# Redesigning a nanobody against a Hymenobacter response regulator

The target is a response regulator receiver domain-containing protein from Hymenobacter.

Target sequence: MKKVLLIVDDEPAMRLILEHYFGTDYQVVTKANGPEAVQWLESGNCPAAIVADYSMPVMNGARFIQRIRADKVCHSVPLIILSGKDSSSTRIECLKMGADDYQIKPFSPEELALRLQNLLNRVRA

Starting nanobody, numbered sequentially: EVQLQESGGGLVQAGGSLRLSCAASGSSISDMLSGWYRQAPGKQREVVAVISSGGRIAYVDSVKGRFTISRDNAKNTVYLQMNSLKPEDTAVYYCNVIDFRRGGSEEWGKGTLVTVSS

Predicted starting complex, target first:
Amino acid sequence: MKKVLLIVDDEPAMRLILEHYFGTDYQVVTKANGPEAVQWLESGNCPAAIVADYSMPVMNGARFIQRIRADKVCHSVPLIILSGKDSSSTRIECLKMGADDYQIKPFSPEELALRLQNLLNRVRA
Amino acid sequence: EVQLQESGGGLVQAGGSLRLSCAASGSSISDMLSGWYRQAPGKQREVVAVISSGGRIAYVDSVKGRFTISRDNAKNTVYLQMNSLKPEDTAVYYCNVIDFRRGGSEEWGKGTLVTVSS
């Protein structure tokens, strides 16, 4: 019944807040980094949408976008990047690499939810 | 440049209560993500409870219903009320704030020891 939302963020506090906020409407899966998220996808899972932090150890947001967009099954999954950097160049890079949206921290969870809903609606079209 | 000072730790018998305080100075923490973490001997530091700038609260399952996080913006202080304490809650408790307006910079307190005896 609930759509699966994958959240990838190396900050435990951010994972906890987002999990509690979105858990009412989504089945939330959280991962601490890109490699763990990729392993979860490779285990046969494909979420309805992904929210991923840009500044992650090992695999930053740009490399994570590349990996998702190369995935045989999940290459089209809606993908929002969260970032503490208010940088035009970083935002442009993420969008060129295939992210669907880029959200600056701090943000309201309500704003993020609306951005997710907009993306999920456009996927149907 | 926020500085954090925890207090309220100590020795308590199982079933007891403690209230931890984290007083912040240097800058207001009202717009930051605040949290309590703990580290038991030989284990990794783990998040316990968080409160966002907008006042949203979350807990790890192991403390839900027993612990309450709160923030007093006028005192620039974050609290952790710990009830029904168990020996498994024994750890050094750390206060943390994250300021996303400054690139996600983190500040940590020095920690306060909580020991729960059976």

Every complex here is a computer model, and every binding outcome is a prediction rather than a measurement.

## S34→P + I57→T

Problem: Binder S34, in CDR1, has no lasting target contact, while I57, in CDR2, grazes target I17 and H20. With S34→P + I57→T, is predicted binding tightened or loosened?

Solution: Seemingly neither. The pose shifts, bringing binder T57 and R56 to target L16, but P34 stays out of contact. The starting design remains the running best.

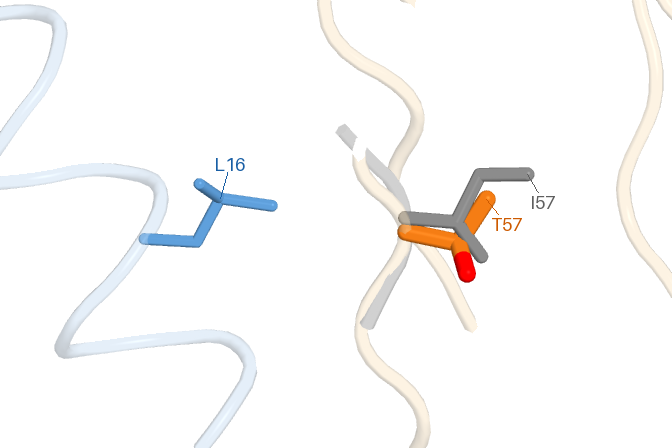
I57→T near target L16, with the old binder overlaid on the new pose; old side chains are gray, new ones orange and target residues blue. Only one of the repeated predictions is pictured each time, with dashes for its possible hydrogen bonds; the description keeps to bonds found in a majority of the models.

## I57→T + E106→D

Problem: Binder I57 skims target I17 and H20, and E106, in CDR3, sits near the like-charged target E11. In the model, does I57→T + E106→D tighten or loosen the complex?

Solution: It tightens the modelled complex, and both changes are kept. T57 makes the same light contacts and D106 still lies near target E11, so the contacts leave the gain unexplained.

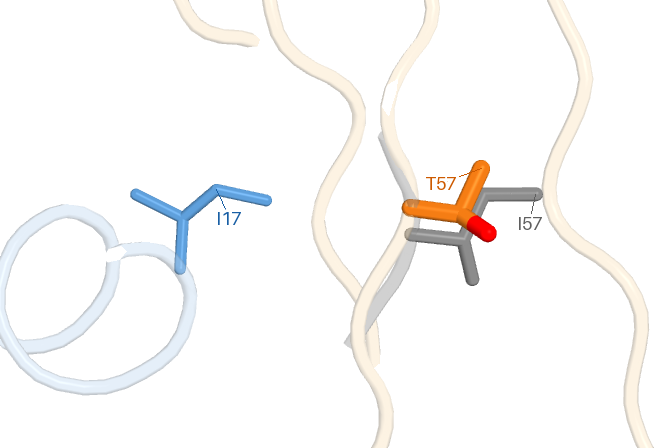
I57→T beside target I17.

## R56→V + F100→H

Problem: Binder R56, in CDR2, rests on target Y21, and F100, in CDR3, lies against target M14, K105 and P106. Does R56→V + F100→H affect binding?

Solution: It seems to: predicted binding improves, giving a new running best. V56 meets target I17, H100 retains target K105 and P106, and binder D106 no longer crowds target E11. A better hydrophobic fit or less repulsion could be responsible.

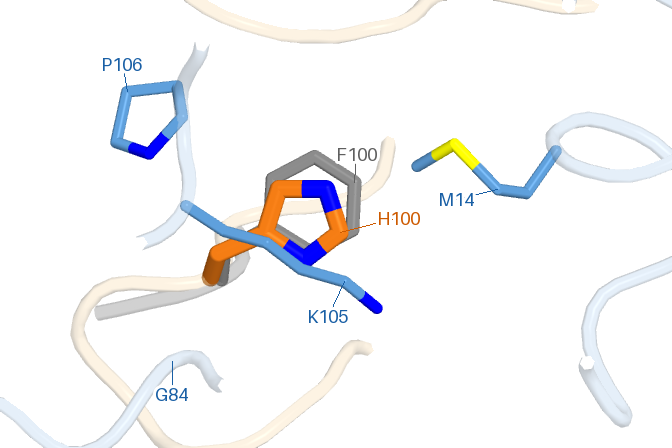
F100→H with target M14, G84, K105 and P106.

## A58→K + Y59→K

Problem: In CDR2, binder A58 nestles against target L16, I17 and H20, while Y59 brushes L16. Does A58→K + Y59→K reduce affinity?

Solution: Yes, predicted affinity falls sharply, and the pair is dropped. The model finds no reliable placement for the binder. A long, charged lysine probably fits poorly in alanine's snug, largely hydrophobic spot, though either change could contribute.

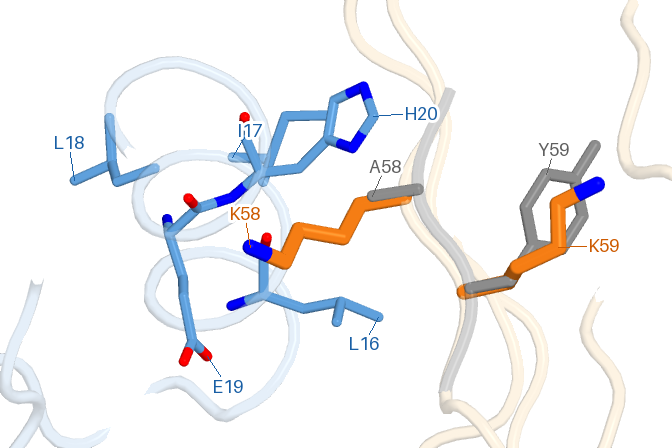
A58→K + Y59→K overlaid on the earlier pose, with target L16, I17, L18, E19 and H20.

## V56→R + H100→F + S105→R

Problem: Binder V56 touches target I17, H100 touches target K105 and P106, and S105, in CDR3, has no regular partner. With V56→R + H100→F + S105→R, does the binder become less sticky?

Solution: Yes, it is predicted to be less sticky, so the running best stands. R56 regains target Y21 and forms a salt bridge with target E110, and F100 regains target M14. R105 touches nothing consistently. Binder D106 is again near target E11, and that repulsion may help offset the added contacts.

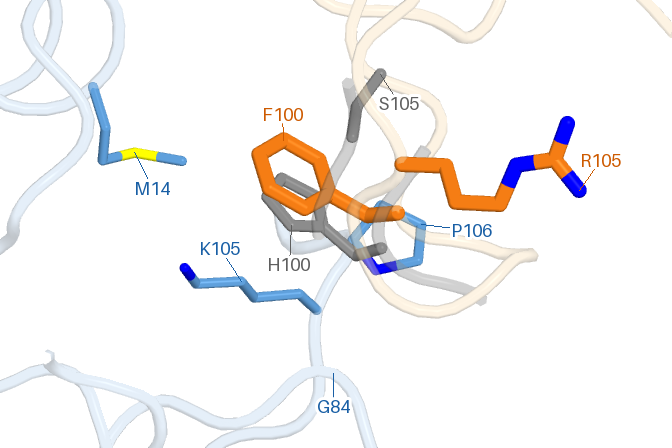
H100→F + S105→R, with target M14, G84, K105 and P106.

## S52→T + S105→R

Problem: Binder S52, in CDR2, leans on target I17, while S105 is unengaged. With S52→T + S105→R, is predicted binding tightened or loosened?

Solution: Tightened, by the look of it, and both carry forward. T52 stays on target I17, and R105 remains free. Binder H100 now hydrogen bonds to target E11, while binder R101 takes over its contact with target P106. That rearrangement may help, as may threonine's extra methyl group.

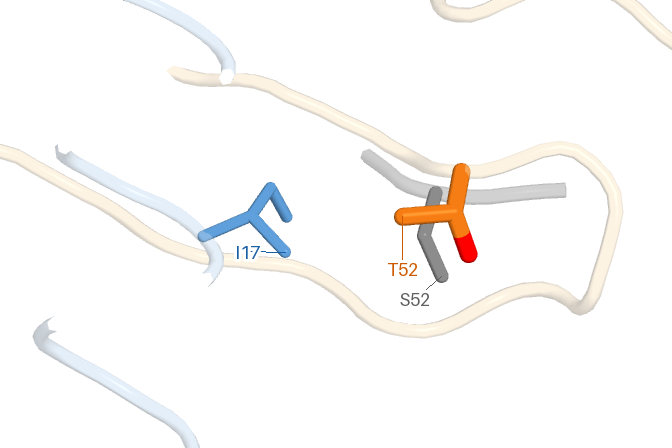
S52→T beside target I17.

## Y59→W + H100→R

Problem: Binder Y59 grazes target L16, while H100 hydrogen bonds to target E11 and presses against E11 and K105. In the model, does Y59→W + H100→R tighten or loosen the complex?

Solution: It greatly loosens the modelled complex and is discarded. W59 reaches target H20, but R100 contacts only target P106. Losing the E11 bond is a plausible cause: an opposite charge is no guarantee that arginine will pair with that glutamate.

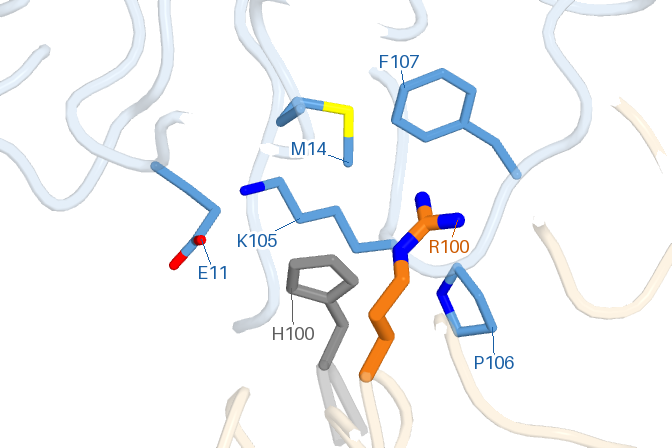
H100→R with target E11, M14, K105, P106 and F107.

## V50→R + T52→I + H100→T + G104→V

Problem: In CDR2, binder V50 covers target A13, L16 and I17, and T52 touches I17. In CDR3, H100 engages target E11 and K105, and G104 skims E11. Does V50→R + T52→I + H100→T + G104→V affect binding?

Solution: It seems to: predicted binding weakens drastically, with no trustworthy pose, and none is kept. Forcing arginine onto a hydrophobic patch is one suspect, and removing the histidine's hydrogen bond is another.

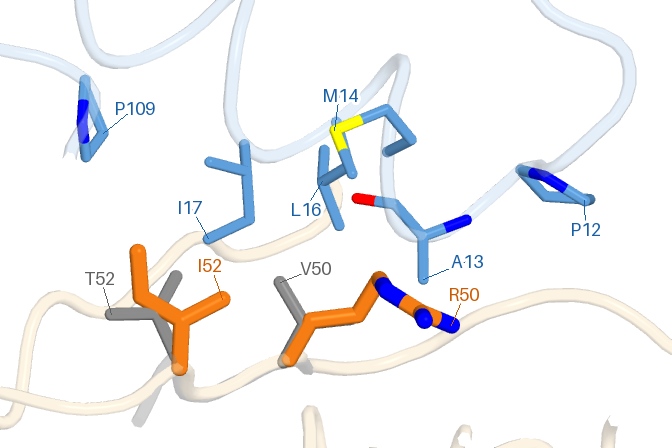
V50→R + T52→I overlaid on the earlier pose, with target P12, A13, M14, L16, I17 and P109.

## S30→K + M32→L + Y59→I + D106→Q

Problem: Binder S30 and M32, in CDR1, and D106 now lack lasting target contacts, while Y59 brushes target L16. Does S30→K + M32→L + Y59→I + D106→Q reduce affinity?

Solution: No, predicted affinity increases, and this becomes the running best. I59 still only brushes target L16, the other new residues stay unengaged, and binder V60 loses its contact with L16. The contacts don't account for the improvement.

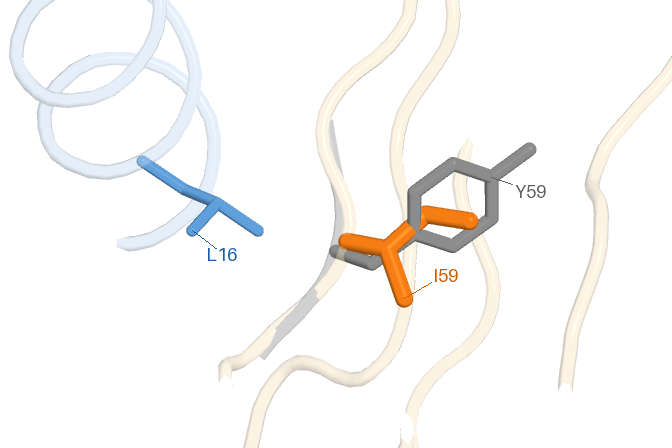
Y59→I near target L16.

## V56→T + I98→T + R101→N

Problem: Binder V56 now rests on target P109. In CDR3, I98 lies against target E11 and R101 against target P106. With V56→T + I98→T + R101→N, does the binder become less sticky?

Solution: Yes, much less sticky in the prediction, so these are set aside. T56 leaves target P109 and merely grazes I17, while T98 has only a faint hold on E11. N101 keeps target P106, joined by binder H100. Thinner packing at 56 and 98 may explain the loss.

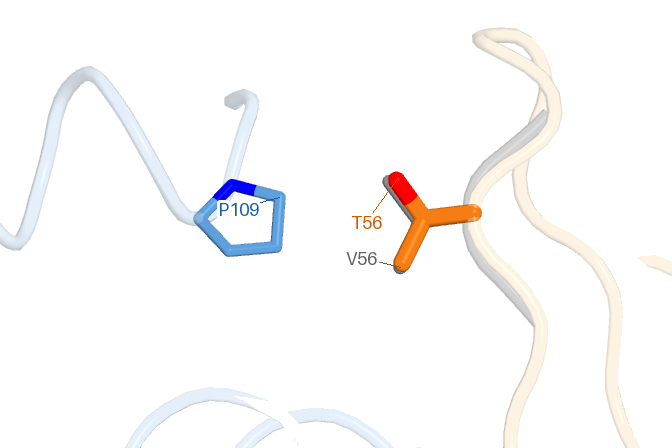
V56→T with target P109.

## L33→T + T57→Y + R101→V

Problem: Binder L33, in CDR1, touches target A13, T57 makes a backbone hydrogen bond to target H20, and R101 rests on target P106. With L33→T + T57→Y + R101→V, is predicted binding tightened or loosened?

Solution: Loosened considerably, by the look of it, and the running best holds. The model cannot settle on a pose. Shorter side chains at 33 and 101 might give up packing, but no single change can be blamed.

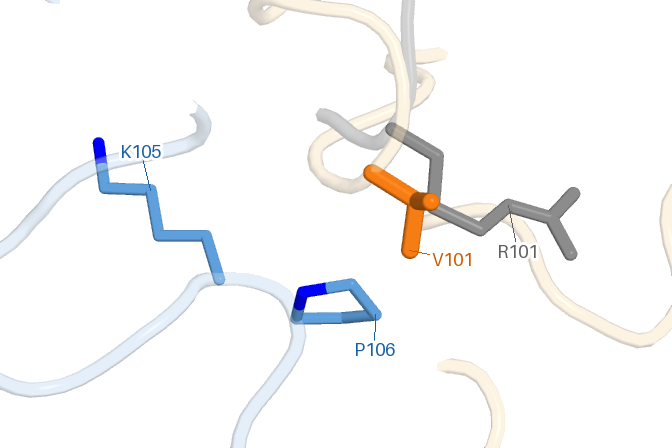
R101→V overlaid on the earlier pose, with target K105 and P106.

## L32→M + V56→E + I59→Y + H100→F

Problem: Binder L32 is unengaged, V56 sits on target P109, I59 skims target L16, and H100 holds target E11 and K105. In the model, does L32→M + V56→E + I59→Y + H100→F tighten or loosen the complex?

Solution: It loosens the modelled complex a great deal and is dropped. The binder docks differently: E56 meets target L16, Y59 grazes P12 and A13, and F100 moves to H20 and Y21. Phenylalanine's side chain cannot hydrogen bond to target E11, and glutamate suits P109 poorly, which together may unseat the earlier pose.

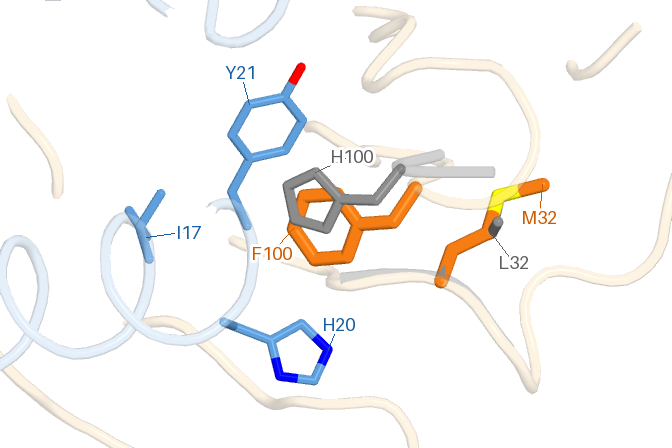
H100→F + L32→M, with the old binder overlaid on the new pose and target I17, H20 and Y21 drawn.

## T52→Y + I98→N

Problem: Binder T52 touches target I17, and I98 lies against target E11. Does T52→Y + I98→N affect binding?

Solution: It seems to: predicted binding improves, and both are kept. Y52 spans target M14, I17, P106, F107 and P109 and hydrogen bonds to the F107 backbone. N98 hydrogen bonds to target E11, and binder L33 gains target E11 and M14. Tyrosine appears to fill hydrophobic space that threonine left open, while asparagine gives the glutamate a polar partner.

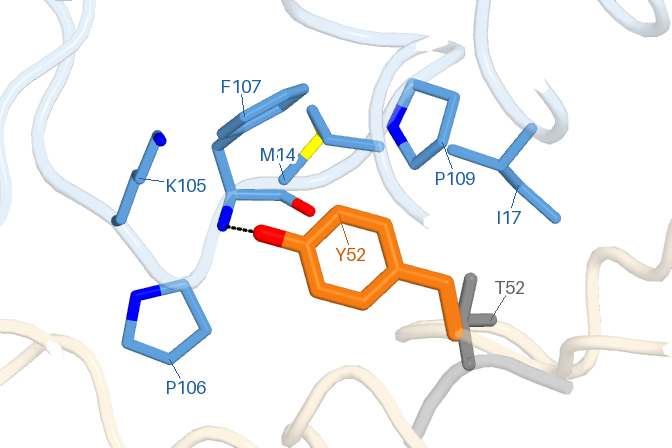
T52→Y among target M14, I17, K105, P106, F107 and P109.

## S53→K + V56→P + I59→M

Problem: In CDR2, binder S53 grazes target F107, S108 and P109, V56 contacts target I17, Y21 and P109, and I59 is now unengaged. Does S53→K + V56→P + I59→M reduce affinity?

Solution: No, affinity is predicted to rise, making this the running best. K53 lies along target P106, F107 and S108, P56 sits against Y21 and P109, and M59 brushes L16. Lysine's long chain probably covers more of this loop, and proline may stiffen CDR2.

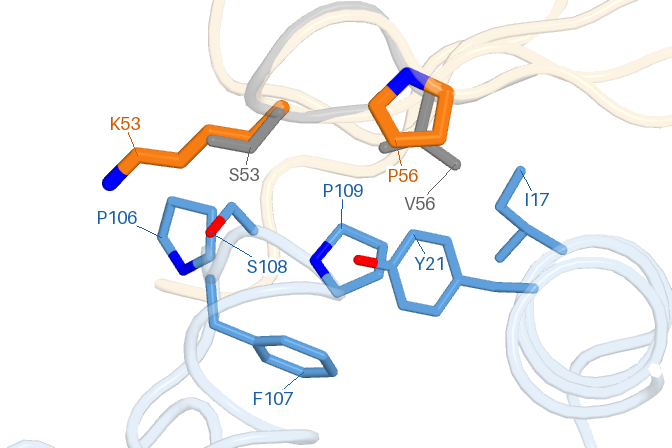
V56→P + S53→K with target I17, Y21, P106, F107, S108 and P109.

## L33→M + K53→Y

Problem: Binder L33 contacts target E11, A13 and M14, while K53 follows target P106, F107 and S108. With L33→M + K53→Y, does the binder become less sticky?

Solution: Yes, the model predicts it is less sticky, and neither is kept. M33 retains leucine's partners, but Y53 holds only target P106. Binder Y52 loses target P106 and P56 loses target P109. The bulky ring may disturb CDR2's fit, outweighing a new hydrogen bond from binder Y37 to the target A13 backbone.

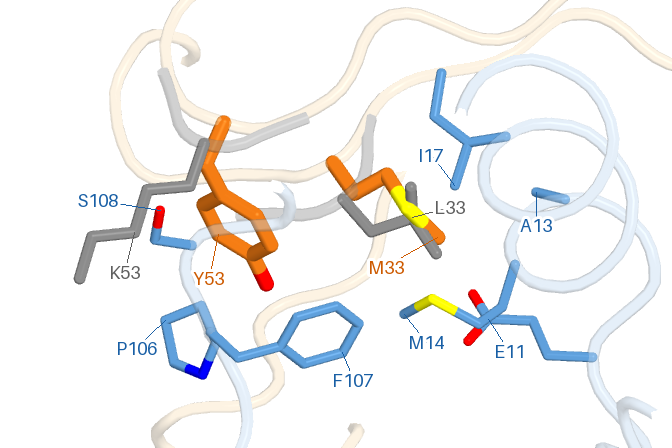
L33→M + K53→Y with target E11, A13, M14, I17, P106, F107 and S108.

## L33→R + K53→S

Problem: Binder L33 again starts against target E11, A13 and M14, and K53 against target P106, F107 and S108. With L33→R + K53→S, is predicted binding tightened or loosened?

Solution: Greatly loosened, it appears, with no dependable pose, so the pair is dropped. Earlier designs docked with serine at 53, making arginine the likelier problem. Its bulk and charge may clash with target A13 and M14, despite nearby E11.

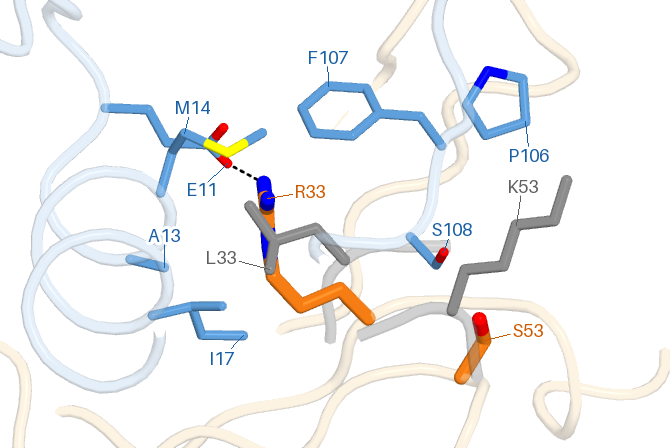
L33→R + K53→S overlaid on the earlier pose, with target E11, A13, M14, I17, P106, F107 and S108.

## What this target wants

The best design overall is the one made by S53→K + V56→P + I59→M. It is predicted to bind far better than the start, with a confidently modelled interface.

Final sequence: EVQLQESGGGLVQAGGSLRLSCAASGSSIKDLLSGWYRQAPGKQREVVAVIYKGGPTAMVDSVKGRFTISRDNAKNTVYLQMNSLKPEDTAVYYCNVNDHRRGGRQEWGKGTLVTVSS

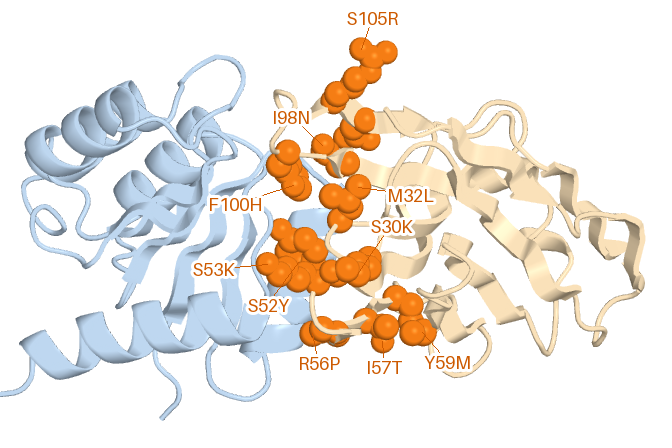
The whole final complex, with the target pale blue, the binder pale orange and side chains that differ from the start as orange spheres.

The predictions favor hydrophobic cover for the target helix spanning P12 to I17, supplied by binder L33, V50 and a small A58, along with framework V47 and V60. They favor tyrosine at binder 52, bridging that helix and the target's P106 to P109 stretch with a hydrogen bond to the F107 backbone. Beside it, a long, flexible K53 follows the loop, a compact, nonpolar P56 meets target Y21 and P109, and CDR3's R101 rests on target P106.

At target E11, the predictions favor hydrogen-bonding partners, binder N98 and H100, with no acidic side chain close by. They disfavor designs with long, charged residues at binder 33, 50 or 58, polar residues at 56, tyrosine at 53, or a replacement for H100. Because changes always came in groups, these preferences for individual positions remain inferences.